Antibody swaps against a YqcC-like domain-containing protein

A phenylalanine sits beside a proline in a loop of the target, a YqcC-like domain-containing protein, at a site built from both loops and helices. The binder is an antibody Fv, and each trial alters the best design so far, called the template. All structures and binding changes here are computed predictions, not measurements.

Target sequence: MKLLLVELKQQLKKYSLWQQHAPDAAALSSQQPFAVDTLEPQEWLQWIFIARMESLIEAGGDTPKGFEITPYFEEVWKLRPELAEVLTVLKQIDEAAK

Starting template: VH: QVQLQESGPGLVKPSETLSLTCTVSGFTSSYYADHWVRQAPGKGLEWLGVISDRGMKFYNTPFTSRLTISVDTSKNQFSLKLSSVTAADTAVYYCARQDSSGNVHWGQGTLVTVSS VL: EIVLTQSPDFQSVTPKEKVTITCRASQSVDTFLHWYQQKPDQSPKLLIKHASTLESGIPSRFSGSGSGTDFTLTINSLEAEDAATYYCQQDFFYPGTFGQGTKLEIK

Predicted complex (target, then binder):
């Protein structure tokens, strides 16, 4: 999992989807599912999924399992075929989470 | 009024698959997350898993090998399958939908008994 | 996994008293902690979302506070209808977990 998260960050940076500055606290505290009102899909990946996953792993807990996120990104990026390499890493993350 | 209704067999034999459907009415939003939660008799609430309308899903760790959650957006339904059930899976099963406003709508719950 | 520990497990209380229930998370959940009320043979009912936001239609005698790891649900003048089991729940990250519950009874 840790190495796949590093690779995911590299792919997000490659396609200029990685941000240097966090969204404001209100955006990160959205009450809507997946922060759909305040965060772009790649922002949710960076500031919610990756950040919180790494926090859980560093707290000494087991690596989270039993999730599948790729179908969401396949839908929201269906008009962005250049992001196929990012989707490949997300599929590997989903597989490792089995 | 948003309403959720659980449906499925109330009795399931050990080793078989528990299968439930939640039917949602009075809901027209395109962004939501659908949850399954259960409660064994006299026990607390146990979160089982979630699926979004676009297929993102997360399962509770003990259930990752036995649990399948799915959504059918065209029928406004979502479902649960729990394989290889035992008496420990006897519980009231609740469906819930979190809408795009952050509100959570609960079904009334359905008792599923696992017995020979 | 994020474990939520509630205190107390059970409390017998007199009407019109102030009641305080605590929830401690095994790691920070920021403000992604919610409070539910469940009466016998009923589905759970959301009272407070995101630590302190009162859900629509919930009486103002209910309030919540906290962030990070320590959270409190307060009932400022208990009424007989508040006899129920109360659960904290987090959705900071999955699996979304519930506390073990706090049962309130009326003396």
């Amino acid at each position: 999992m840790k190495l796949l998260l590093v690779e995911l960050k590299q792919q997000l940076k490659k396609y200029s989807l990685w941000q240097q500055h966090a969204p404001d606290a209100a955006a990160l505290s959205s009450q809507q599912p997946f922060a759909v009102d305040t965060l772009e899909p790649q922002e949710w990946l960076q500031w919610i999924f990756i950040a919180r996953m790494e926090s859980l792993i560093e707290a000494g807990g087991d690596t989270p399992k039993g999730f599948e996120i790729t179908p969401y990104f396949e839908e929201v990026w269906k008009l962005r075929p250049e992001l196929a390499e990012v989707l490949t890493v997300l599929k590997q993350i989903d597989e490792a989470a089995k | 009024q948003v309403q959720l209704q659980e449906s499925g067999p109330g009795l399931v034999k050990p080793s078989e698959t528990l299968s439930l459907t939640c039917t949602v009415s009075g809901f027209t939003s395109s962004y939501y997350a659908d949850h399954w939660v259960r409660q064994a008799p006299g026990k607390g609430l146990e979160w089982l898993g979630v699926i979004s309308d676009r297929g993102m899903k997360f399962y509770n760790t003990p259930f990752t090998s036995r649990l399948t959650i799915s959504v059918d957006t065209s029928k406004n339904q979502f479902s649960l399958k729990l394989s290889s059930v035992t008496a420990a899976d006897t519980a009231v099963y609740y469906c819930a939908r979190q809408d795009s406003s952050g509100n959570v709508h609960w079904g009334q719950g359905t008792l599923v008994t696992v017995s020979s | 996994e994020i474990v939520l520990t509630q205190s107390p497990d059970f409390q017998s209380v007199t009407p019109k008293e102030k009641v305080t229930i605590t929830c401690r998370a095994s790691q920070s959940v920021d403000t992604f902690l919610h409070w539910y009320q469940q009466k016998p043979d009923q589905s759970p009912k959301l009272l407070i979302k995101h630590a302190s936001t009162l859900e629509s239609g919930i009486p103002s005698r209910f309030s919540g506070s906290g962030s990070g790891t320590d959270f409190t649900l307060t009932i400022n003048s208990l009424e007989a209808e508040d006899a129920a089991t109360y659960y904290c729940q987090q959705d900071f990250f999955y699996p979304g977990t519930f506390g073990q519950g706090t049962k309130l009874e009326i003396k």

Numbering runs sequentially along each chain, without an antibody numbering scheme.

1. Q: Heavy-chain A33 in CDR-H1 rests on target P33, while heavy-chain K57 in CDR-H2 makes a salt bridge and a backbone hydrogen bond with target E68. What do A33D and K57I do?

A: Predicted affinity falls sharply, and the antibody cannot be placed reliably. A charge beside proline, the missing salt bridge, or both may be responsible.

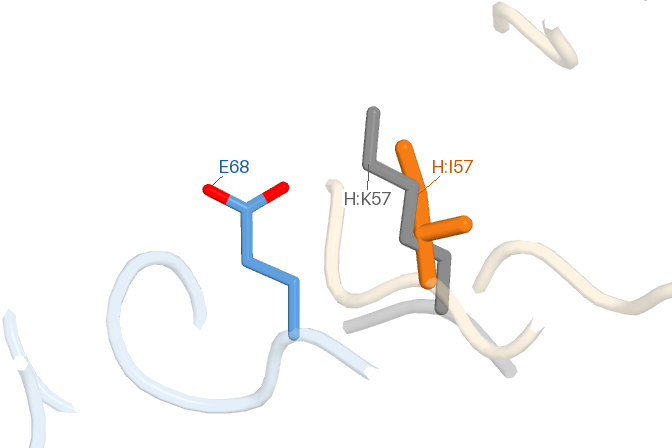
Heavy-chain K57I near target E68, overlaid on the template's pose, with the old side chain gray, the new orange and the target blue. Only one of the repeated predictions is pictured each time, with dashes for its possible hydrogen bonds; the discussion ignores those that don't recur across predictions.

2. Q: In CDR-L3, light-chain F92 contacts target R52, and light-chain F93 nestles among target F49, R52, M53, L56 and P64. How do F92Y and F93V fare?

A: They are predicted to diminish binding greatly, leaving no dependable pose. Valine may be too small for this largely hydrophobic patch, though neither swap is tested alone.

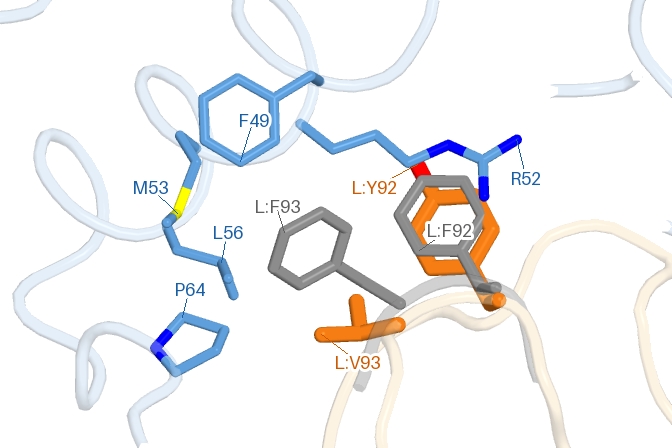
Light-chain F92Y and F93V with target F49, R52, M53, L56 and P64.

3. Q: Light-chain F32 in CDR-L1 lies against target S29 and shares target R52 with light-chain F92. What follows from F32W and F92E?

A: Predicted affinity falls steeply, and the binding geometry becomes uncertain. Glutamate could pair with arginine in principle, but aromatic packing may matter more here.

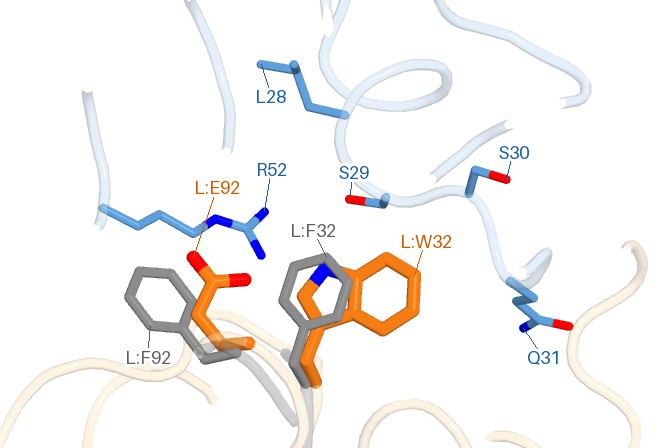
Light-chain F32W and F92E overlaid on the template's pose, near target S29 and R52.

4. Q: Heavy-chain Y31 in CDR-H1 meets target V36, and heavy-chain R54 in CDR-H2 meets target Y72. What happens with Y31S and R54L?

A: Predicted affinity rises, and both swaps enter the template. Serine only grazes target V36, while leucine contacts target Y72 and E75. A nonpolar side chain may suit the tyrosine ring, but either swap could supply the gain.

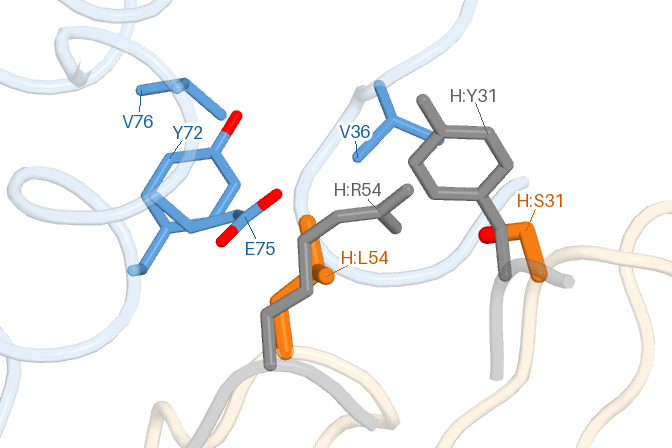
Heavy-chain Y31S and R54L with target V36, Y72 and E75.

5. Q: Light-chain T53 in CDR-L2 just brushes target Q31. Does T53Q change anything?

A: Predicted affinity holds about level, so the template keeps threonine. The longer glutamine forms a hydrogen bond with target Q31, which perhaps only replaces bonds to water.

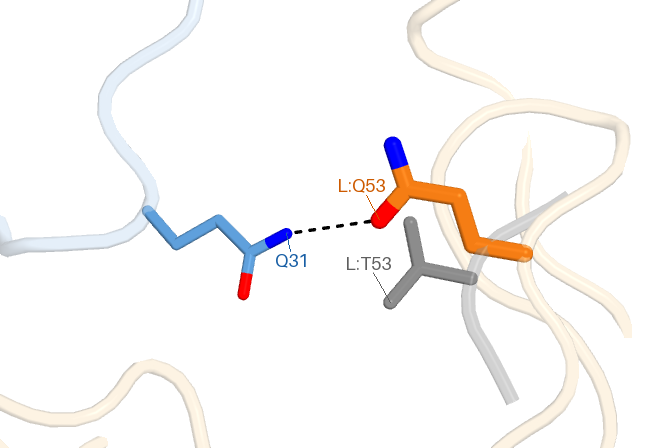
Light-chain T53Q beside target Q31.

6. Q: Light-chain F92 lies along target R52 and hydrogen-bonds to it through the backbone. What does F92W do?

A: This swap is predicted to boost binding and is carried forward. Tryptophan keeps both interactions and also reaches target L56, so its larger ring probably covers more of the helix's nonpolar surface.

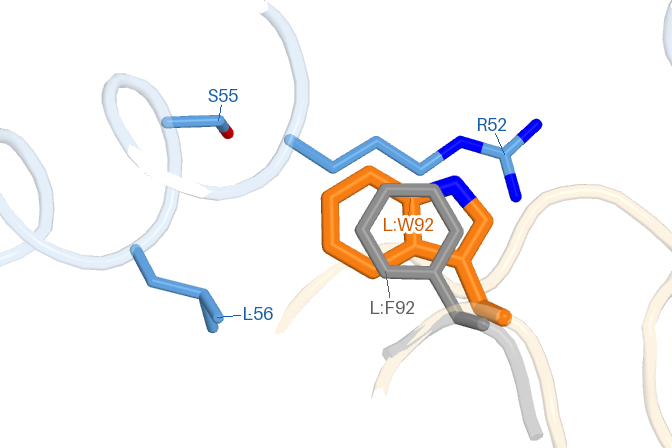
Light-chain F92W with target R52, S55 and L56.

7. Q: Heavy-chain L54 contacts target Y72 and E75, and heavy-chain G55 skims target E68 and P71. How do L54M and G55I fare?

A: Predicted affinity falls, and the template stands. Isoleucine settles against target P71, Y72 and E75, but methionine finds no stable contact. Heavy-chain K57 loses its salt bridge to target E68, and heavy-chain S100 its hydrogen bond to target Q32. Replacing flexible glycine with a branched residue may disturb the loop's fit.

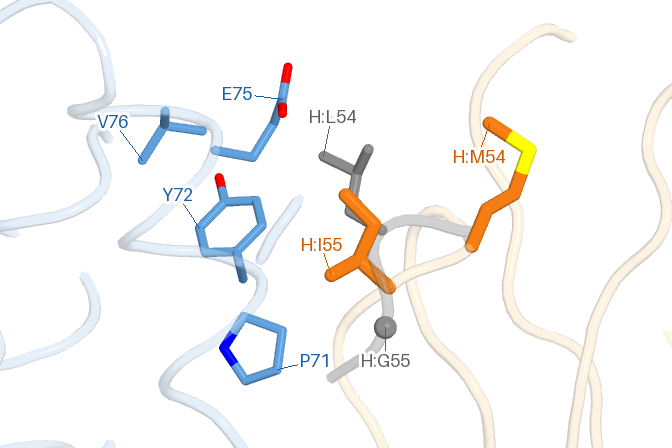
Heavy-chain L54M and G55I with target P71, Y72 and E75.

8. Q: In CDR-L1, light-chain Q27 lightly touches target S55, L56 and A59, while light-chain T31 has no consistent partner. What comes of Q27Y and T31I?

A: Together they are predicted to boost binding, and the template takes both. Tyrosine lies against all three residues and hydrogen-bonds to the backbone of target S55; isoleucine scarcely reaches target S29. The contacts suggest tyrosine contributes, but its share is not isolated.

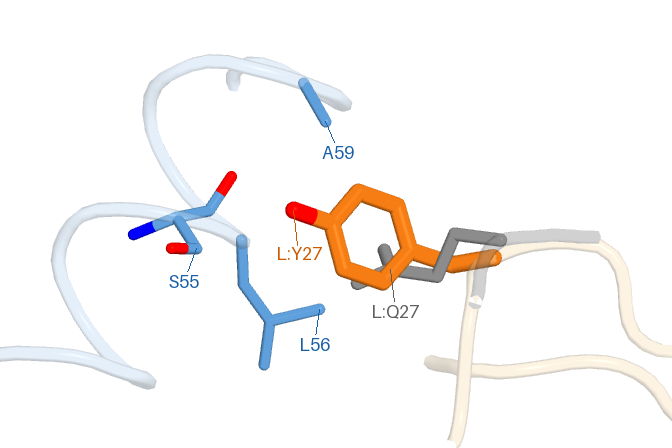
Light-chain Q27Y with target S55, L56 and A59.

9. Q: Heavy-chain A33 sets its methyl group against target P33. What does A33E do?

A: Predicted affinity falls a long way. Glutamate still touches the proline, but heavy-chain Q98 in CDR-H3 no longer does. This spot likely tolerates bulk or negative charge poorly, consistent with the aspartate in trial 1.

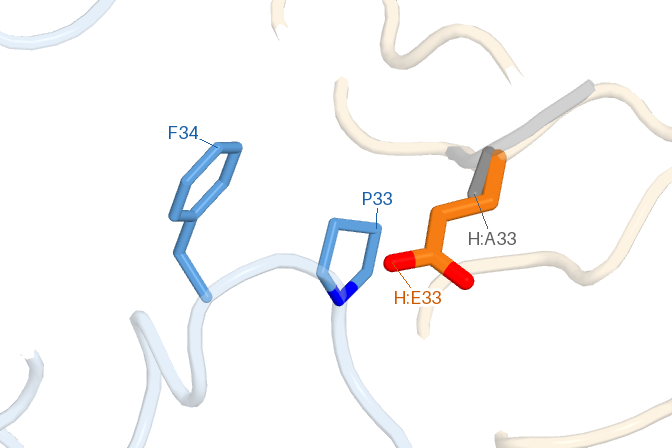
Heavy-chain A33E with target P33 and F34.

10. Q: Light-chain F32 touches target S29 and R52. How does F32W fare alone?

A: It is predicted to diminish binding, so phenylalanine stays. Tryptophan keeps target S29 but loses R52, suggesting that the bigger ring cannot sit against both.

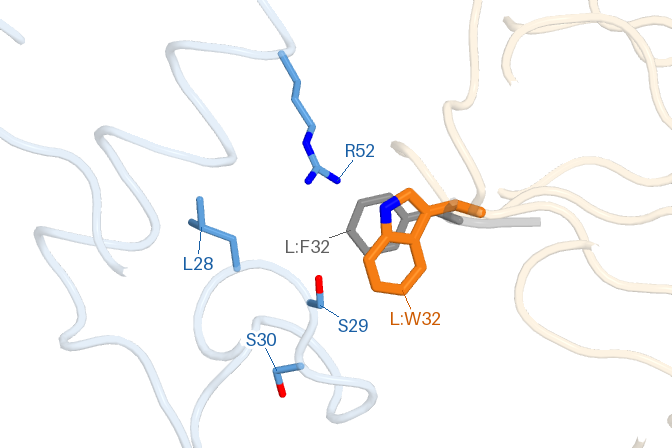
Light-chain F32W with target L28, S29, S30 and R52.

11. Q: Light-chain Y94 in CDR-L3 leans on target F34. What is the effect of Y94H?

A: Predicted binding is essentially unchanged, and the template retains tyrosine. Histidine contacts target P64 instead, possibly an even trade.

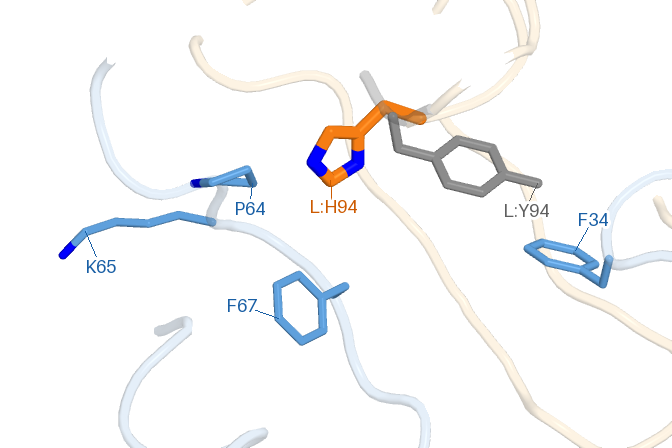
Light-chain Y94H with target F34, P64, K65 and F67.

12. Q: Light-chain Y27 covers target S55, L56 and A59, and light-chain W92 spans target R52 and L56. What if Y27Q and W92F restore the starting residues?

A: Predicted affinity falls, so neither reversal is kept. Glutamine still meets target L56 and A59 but loses S55 and its hydrogen bond; phenylalanine loses target L56. Thinner coverage of this helix is a plausible cause, although trial 6 suggests W92F alone could explain a drop.

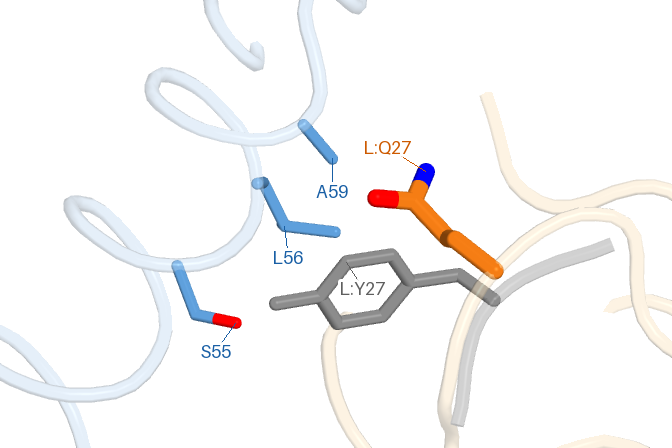
Light-chain Y27Q with target S55, L56 and A59.

13. Q: In CDR-H2, heavy-chain M56 reaches target F34, W44, I69 and Y72, and heavy-chain F58 contacts target F34, F67 and I69. What do M56L and F58Y do?

A: The pair is predicted to diminish binding severely. The pose shifts, leaving leucine in faint contact with target Y72 and tyrosine without a steady partner. CDR-H3 gains hydrogen bonds to target Q32, but neighboring CDR-H2 residues lose interactions with target F34, E68 and Y72. This hydrophobic cluster may not accommodate branching or an added hydroxyl.

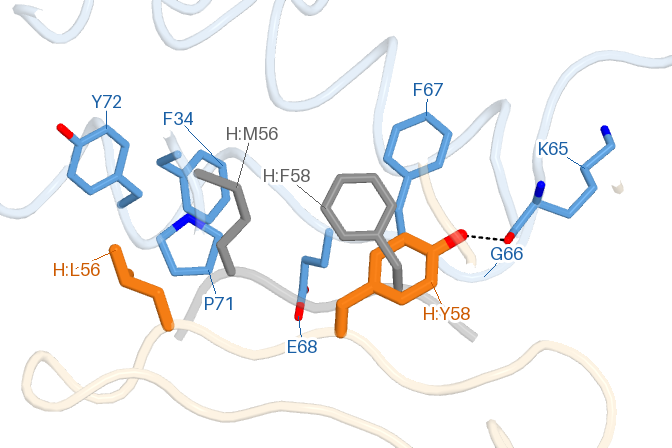
Heavy-chain M56L and F58Y with target F34, F67 and Y72.

14. Q: Heavy-chain M56 sits among target F34, W44, I69 and Y72, and light-chain F32 meets target S29 and R52. How do M56F and F32Y fare?

A: Predicted affinity falls sharply. Phenylalanine keeps target F34 and I69 but loses W44 and Y72. Tyrosine retains the old contacts and adds a hydrogen bond to the backbone of target L28, while heavy-chain S31 gains one to target Q32. These bonds may not repay the loss of methionine's flexible fit, though either swap could be costly.

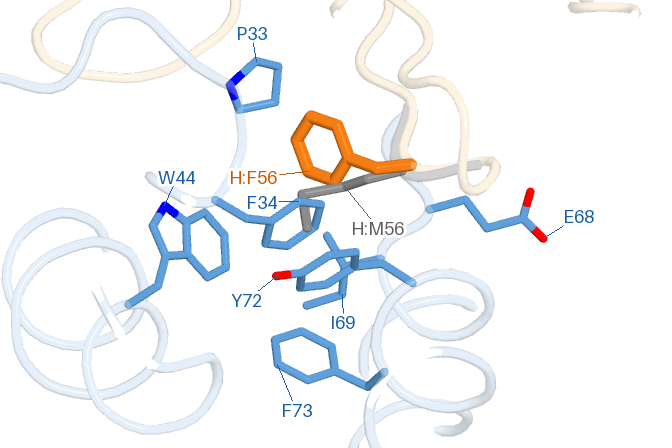
Heavy-chain M56F with target F34, W44, I69 and Y72.

15. Q: Heavy-chain F58 contacts target F34, F67 and I69, and heavy-chain G102 in CDR-H3 grazes target Q31. What follows from F58L and G102L?

A: They are predicted to diminish binding greatly. Heavy-chain L58 retains only target F67, while heavy-chain L102 and Q98 engage target Q31. Elsewhere, CDR-H2 loses contacts with target F34 and W44 and its backbone bond to E68. The smaller residue may underfill the cluster, or the bulkier CDR-H3 may unsettle it.

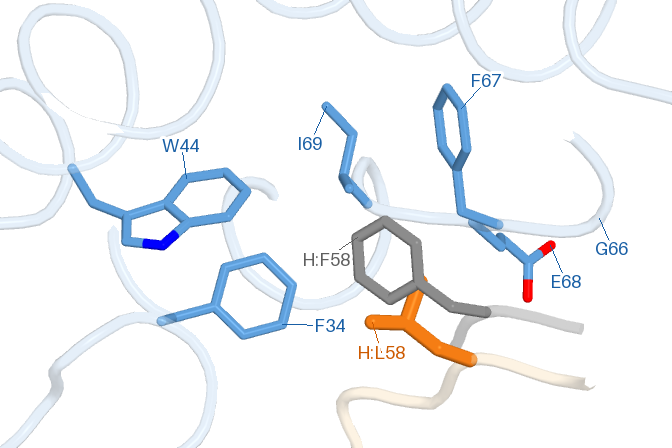
Heavy-chain F58L with target F34, F67 and I69.

The best design is the template from trial 8, carrying heavy-chain Y31S and R54L with light-chain Q27Y, T31I and F92W. Its predicted binding is far better than the starting design's, and its interface is modelled with confidence.

Final sequences: VH: QVQLQESGPGLVKPSETLSLTCTVSGFTSSSYADHWVRQAPGKGLEWLGVISDLGMKFYNTPFTSRLTISVDTSKNQFSLKLSSVTAADTAVYYCARQDSSGNVHWGQGTLVTVSS VL: EIVLTQSPDFQSVTPKEKVTITCRASYSVDIFLHWYQQKPDQSPKLLIKHASTLESGIPSRFSGSGSGTDFTLTINSLEAEDAATYYCQQDWFYPGTFGQGTKLEIK

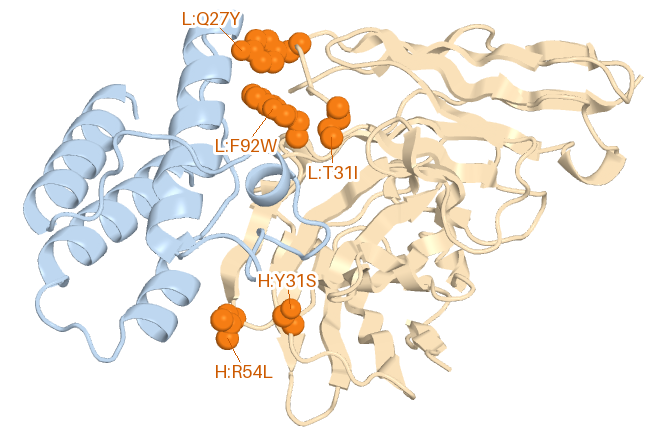
The whole final complex, with the target pale blue, the binder pale orange and side chains that differ from the start as orange spheres.

What does this target want from a binder? Around target F34, W44, F67, I69 and Y72, the predictions favor flexible, nonpolar heavy-chain M56 and aromatic F58. Beside them, heavy-chain L54 meets target Y72, heavy-chain G55 stays small, and positive heavy-chain K57 pairs with target E68. All this evidence comes from paired swaps. A single swap supports small, neutral heavy-chain A33 against target P33.

Along the target helix bearing R52 and L56, the predictions favor aromatics: light-chain W92 and F32, each supported by a single swap, and light-chain Y27 and F93, supported less directly. They argue against acidic residues at heavy-chain 33, tryptophan at light-chain 32, and trading well-fitted hydrophobic contacts for extra hydrogen bonds elsewhere.